User: How does this minibinder sit on its target, a spore cortex-lytic enzyme?

Target: MNMRRRFAPPAVRLALACTLVLAGCGGPSSSFRAPSADIDCMARAMYFESIRSSRDGMIAVGSVVMNRVDSAAFPNSVCGVVSQKNQFAPGVMTKRMDSRSAPLARAAAQAVLAGERHPDIAQAMFFHAATYRAGFNNIHYVLTTGGNAFYERRRPQNVTNPRPLPPREGITRG

Starting binder: MTQEEEKKFFDEFKEKYGDEVKELFKKGEEEKVFELLLEERKKYPDISREFLKHSFYNYKFEFQ

A model of the two together, with the target as the first chain:
């Protein structure tokens, strides 16, 4: 007689599973259909910050942009991050992208906006020219590619890579 | 420019402007902090923009 008070039948739980499947169909357009403005802003950061023959360098720059977008300390949009005054190369928003590398930068931007990250980028939100020698004790380097050294800021006691790593290329597929 | 000269700039800037910088970050006026760094850099023309960017973020995260 107490069988009717048992928990909902498996069919009710199956309805929840169906809901999860349907939610995937209405997924965010930002994952797969990036606005042309996002592609342009991302491509500009890549084009003006990386050695233009380096896909790894472009993907790493884009990975930093997205790590910033995901952080409360930075603007929450691609164009907001890239257009922050004094943060990216002078003229990043205004200079012409007039070399053959512009299509490469656009393709890399589309890949990052679709979810690609440099596999070594970790949580890096910063980079500097690989030729610069920083004197700070709170820099943890994760990747050197495309003419840049990419890093996390860490408390000094948590820094295990205090010097730029050897350059690496060809890790990402282009 | 040596790393020692860059550290001196960083420490002197913090000592001289730290209270103003803290207030600017509280007000959400962080672009003015970077402009102040660029203005003070004029006295030290060999200081790189890379150094100024790292310094800016060190101040930003110290004062938040």

Reply: Mainly through helix 3, where the binder's His54, Tyr57 and Asn58 meet the target's Gln87, Phe126, Asn138, Tyr151 and Arg153. Helix 1 reaches the target loop around Phe136, and helix 2 rests on the target's Lys85 and Asn86. All structures and binding outcomes here are computed, not measured.

User: The first trial is E6N/F34L/Y57E/N58Q. The binder's Glu6 grazes the target's Tyr132, Phe34 rests on Asn86, Tyr57 contacts Phe74, Gln87 and Phe126, and Asn58 hydrogen-bonds to Asn138 and Arg153. What happens?

Reply: Predicted affinity decreases sharply. No reliable pose emerges, and no single mutation can be blamed.

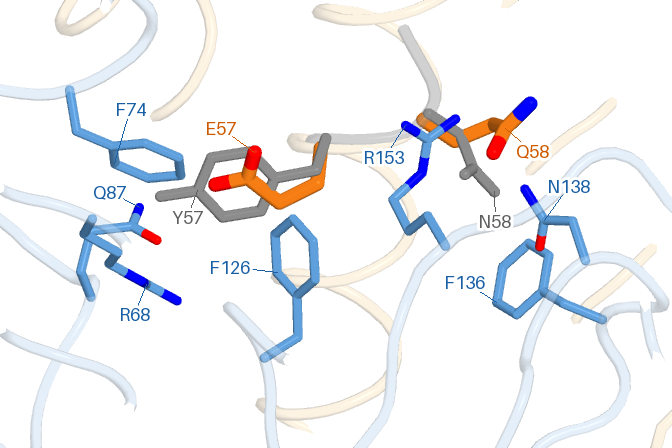
Y57E/N58Q overlaid on the starting pose near the target's Gln87 and Arg153, with old side chains gray, new ones orange and target residues blue. These views use one predicted model apiece and draw its polar contacts as dashes; some don't hold up in repeat predictions, and the text doesn't count them.

User: And N58D alone, changing that partner of the target's Asn138 and Arg153?

Reply: It is predicted to be beneficial and becomes the baseline. Asp58 keeps the Asn138 hydrogen bond and forms a salt bridge with Arg153, probably helping by adding a complementary charge at the same length.

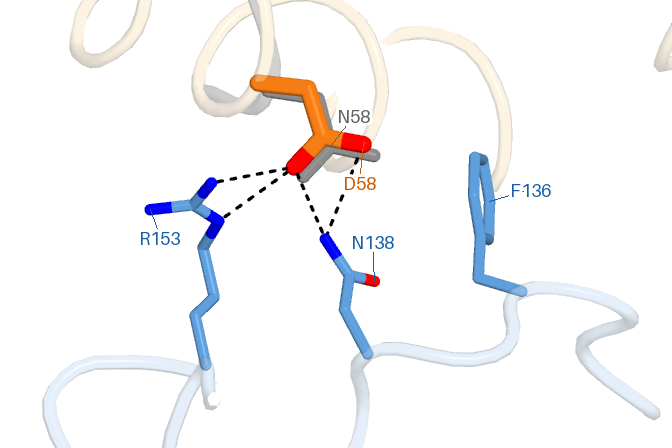
N58D beside the target's Asn138 and Arg153.

User: What about F34W, enlarging the ring against the target's Asn86?

Reply: The prediction is neutral, so Phe34 stays. Tryptophan simply packs on the same residue.

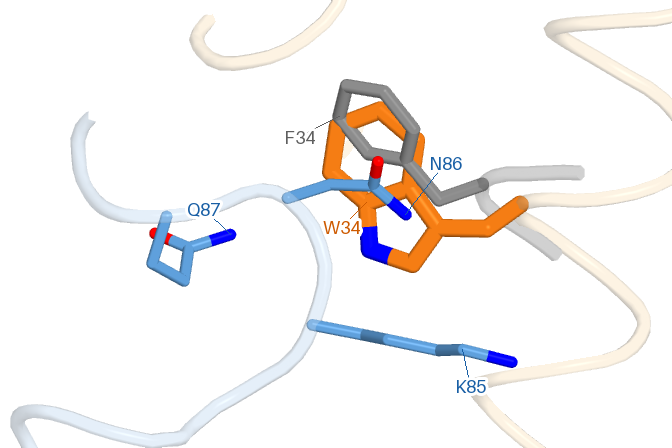
F34W beside the target's Lys85 and Asn86.

User: Next is F34W/S48P/K53Q/Y57N. Besides Phe34 on the target's Asn86, Ser48 brushes Tyr132, Lys53 bonds to Gln87's backbone, and Tyr57 bonds to Arg68 and Gln87 while packing on Phe74 and Phe126.

Reply: Predicted affinity increases, and all four carry forward. Trp34 hydrogen-bonds to the target's Lys85 backbone and Gln53 to Asn86's, Pro48 packs on Tyr132, and Asn57 still contacts Gln87 and Phe126. Backbone bonds may secure that target loop, but the credit belongs to the group.

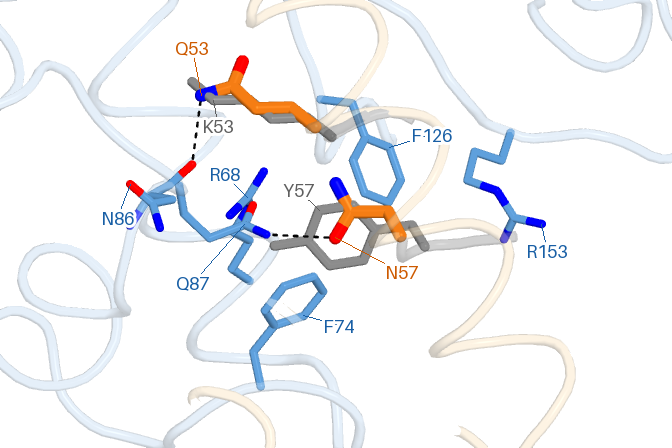
Y57N and K53Q near the target's Asn86, Gln87 and Phe126.

User: How about F10L/E50Y/F51Y/F56Y? Phe10 and Phe51 lie on the target's Phe136, Glu50 on His128 and Tyr132, and Phe56 skims Gln87.

Reply: This set is predicted to be deleterious. The tyrosines keep the same partners, but Leu10 has no steady contact and Trp34 loses the target's Lys85. Either loss could contribute.

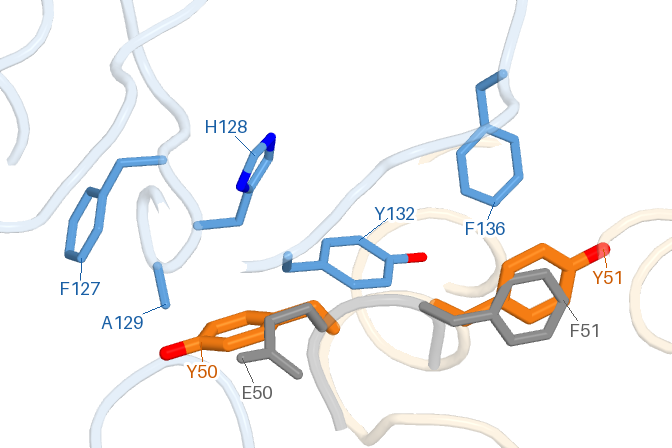
E50Y and F51Y near the target's His128, Tyr132 and Phe136.

User: What if F10Y alone changes the ring on the target's Phe136?

Reply: Predicted affinity holds level, and Phe10 stays. Tyr10 packs there too, so its hydroxyl apparently adds little.

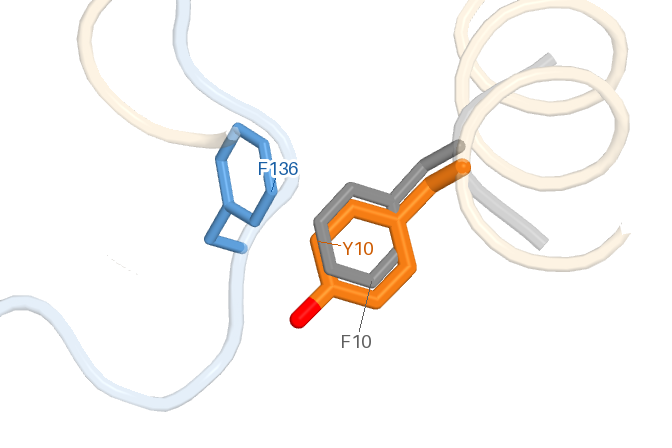
F10Y beside the target's Phe136.

User: F51G removes the other ring on the target's Phe136. How does that fare?

Reply: Predicted affinity increases, and Gly51 joins the baseline. It only grazes the target's Tyr132 and Phe136, while the binder's Glu6 now packs on Tyr132. Glycine usually destabilizes helices, but removing bulk here may let helix 1 settle against the target.

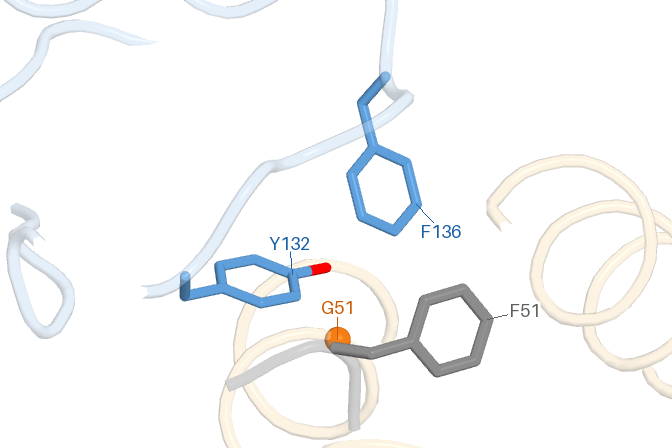
F51G near the target's Tyr132 and Phe136.

User: And D58E, lengthening the acid paired with the target's Asn138 and Arg153?

Reply: A large decrease in affinity is predicted. Glu58 keeps both interactions, but the binder's His54 loses its bond to Asn138 and Lys60 its packing on Phe74. The extra methylene probably displaces helix 3.

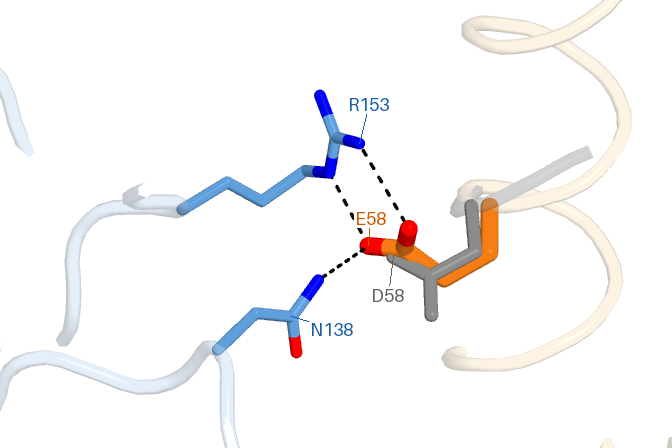
D58E beside the target's Asn138 and Arg153.

User: Consider E30L/R49W/E50Y/F56I. Glu30 brushes the target's Gln84, Arg49 bonds to Phe88's backbone and packs on Pro90, Glu50 meets His128 and Tyr132, and Phe56 skims Gln87.

Reply: Together they are predicted to be deleterious. Trp49 shifts to the target's Asn86, Tyr50 adds Ala129, Leu30 has no lasting contact, and Ile56 still skims Gln87. Losing arginine's backbone bond is one possible cause.

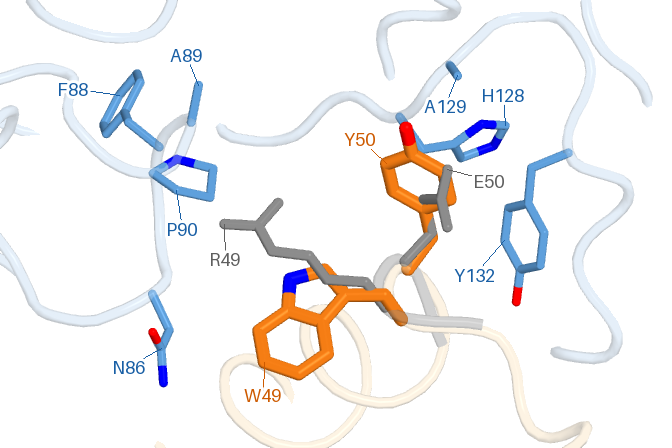
E50Y and R49W near the target's Asn86, Phe88 and His128.

User: What does F56W do, given how lightly Phe56 touches the target's Gln87?

Reply: Predicted affinity decreases. Trp56 packs more fully on Gln87, so the contacts don't explain the loss.

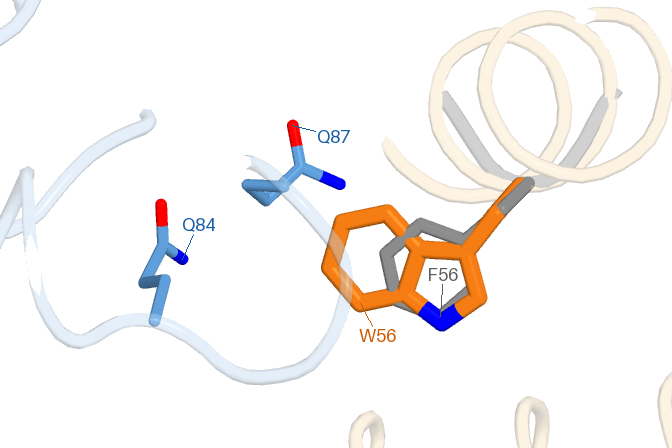
F56W near the target's Gln84 and Gln87, with the old binder overlaid on the new pose.

User: Then E6D/E31L/R49A/N57F? Glu6 hydrogen-bonds to the target's Tyr132, Glu31 rests on Lys85, Arg49 holds Phe88 and Pro90, and Asn57 meets Gln87 and Phe126.

Reply: The combination is predicted to be strongly deleterious, with no dependable pose. Polar contacts on every helix change at once, so the cause is unresolved.

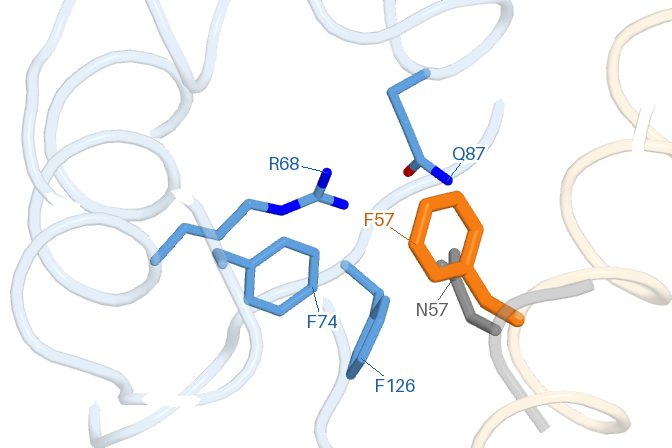
N57F overlaid on the baseline pose near the target's Gln87 and Phe126.

User: And E50K/F56Y/N57S/F61Y? Glu50 meets the target's His128 and Tyr132, Phe56 skims Gln87, Asn57 bonds to it, and Phe61 nestles among Ala73, Phe74, Met125, Phe126 and Arg153.

Reply: Predicted affinity decreases. Lys50 gains a salt bridge to the target's Glu49 and Tyr56 still skims Gln87, but Ser57 loses its hydrogen bond, Tyr61 keeps only Ala73, and the binder's Lys60 releases Ala73 and Phe74. Loosening this end of helix 3 may outweigh the gains.

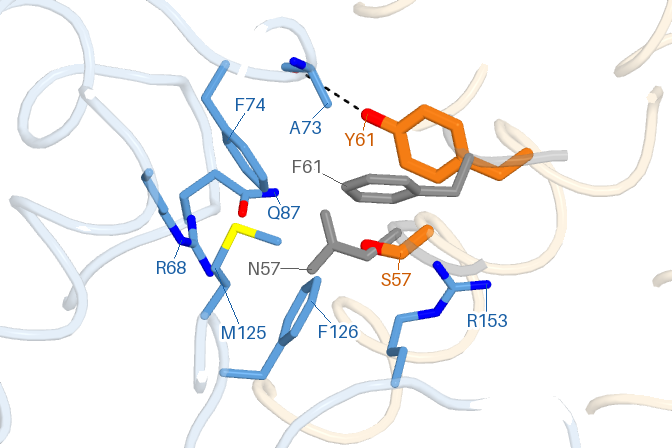
F61Y and N57S near the target's Ala73, Gln87 and Phe126.

User: What about G51W, where glycine grazes the target's Tyr132 and Phe136?

Reply: Predicted affinity decreases steeply. Trp51 packs on Phe136, but the binder's Gln3 loses its bonds to the backbone of Arg133 and Ala134, and Glu6 its bond to Tyr132. As with phenylalanine, bulk here seems to obstruct helix 1.

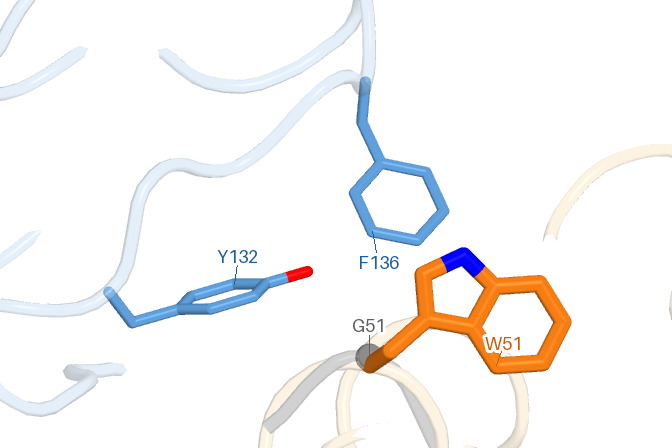
G51W near the target's Tyr132 and Phe136.

User: How does E50Y do alone, replacing the glutamate on the target's His128 and Tyr132?

Reply: It is predicted to be neutral, so Glu50 stays. Tyr50 adds the target's Ala129, and the binder's Arg49 gains a salt bridge to the target's Glu49, without net benefit. The earlier losses involving E50Y probably stem from its companion mutations.

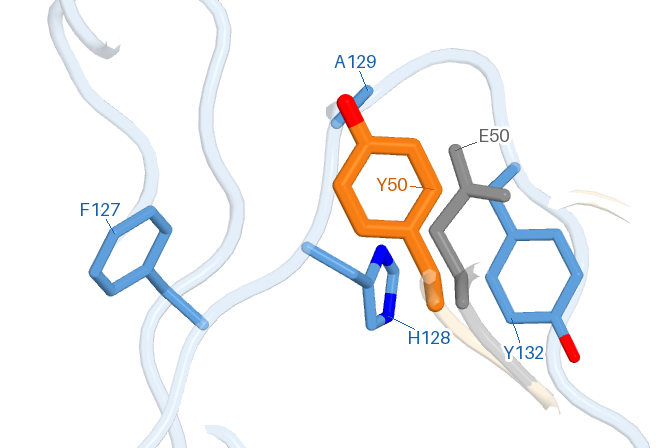
E50Y near the target's His128, Ala129 and Tyr132.

User: And F56L, shrinking the side chain that skims the target's Gln87?

Reply: This is predicted to be strongly deleterious. Leu56 still skims Gln87, yet the binder's Gln3, Trp34 and Lys60 lose backbone bonds to Arg133, Lys85 and Ala73, despite new bonds elsewhere. Since tryptophan also fares worse, phenylalanine's shape may support the binder's own packing.

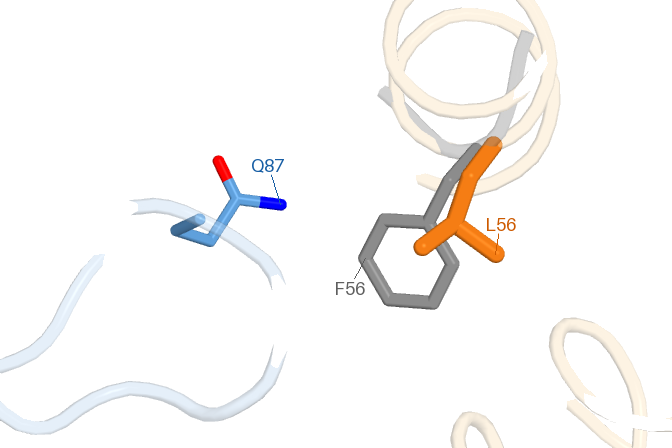
F56L beside the target's Gln87.

User: What about W34F, where Trp34 bonds to the target's Lys85 backbone and rests on Asn86?

Reply: Predicted affinity decreases. Phe34 keeps Asn86 but lacks the indole NH for that bond. Tryptophan made no such bond when it was neutral earlier, so its value likely depends on the surrounding mutations.

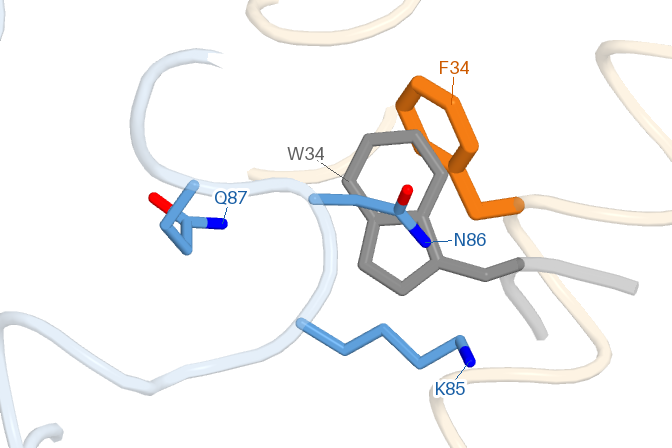
W34F beside the target's Lys85 and Asn86.

User: Which design is best overall?

Reply: The one carrying F34W/S48P/F51G/K53Q/Y57N/N58D, with a confidently modelled interface and far higher predicted affinity than the start.

Final binder: MTQEEEKKFFDEFKEKYGDEVKELFKKGEEEKVWELLLEERKKYPDIPREGLQHSFNDYKFEFQ

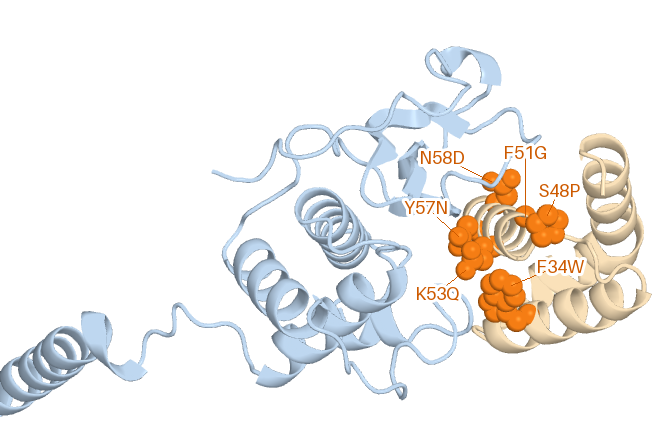
The final complex, with the target pale blue, the binder pale orange and changed side chains as orange spheres.

User: So what does this target want from a binder?

Reply: The predictions favor a short acid, Asp58, facing the target's Arg153 and Asn138, and glycine at binder position 51, apparently leaving room for Gln3 and Glu6 to reach the target's Tyr132 loop. They favor hydrogen-bond donors along the target's Lys85 to Phe88: Trp34, Arg49, Gln53 and Asn57, though only Trp34 is tested alone.

The binder's His54, never varied, sits centrally against the target's Phe136, Asn138 and Tyr151, while Lys60 and Phe61 cover Ala73 and Phe74. Binder positions 10 and 50 tolerate tyrosine, but 56 prefers phenylalanine despite its slight target contact. The predictions argue against a longer acid at 58, bulk at 51, and leucine or tryptophan at 56.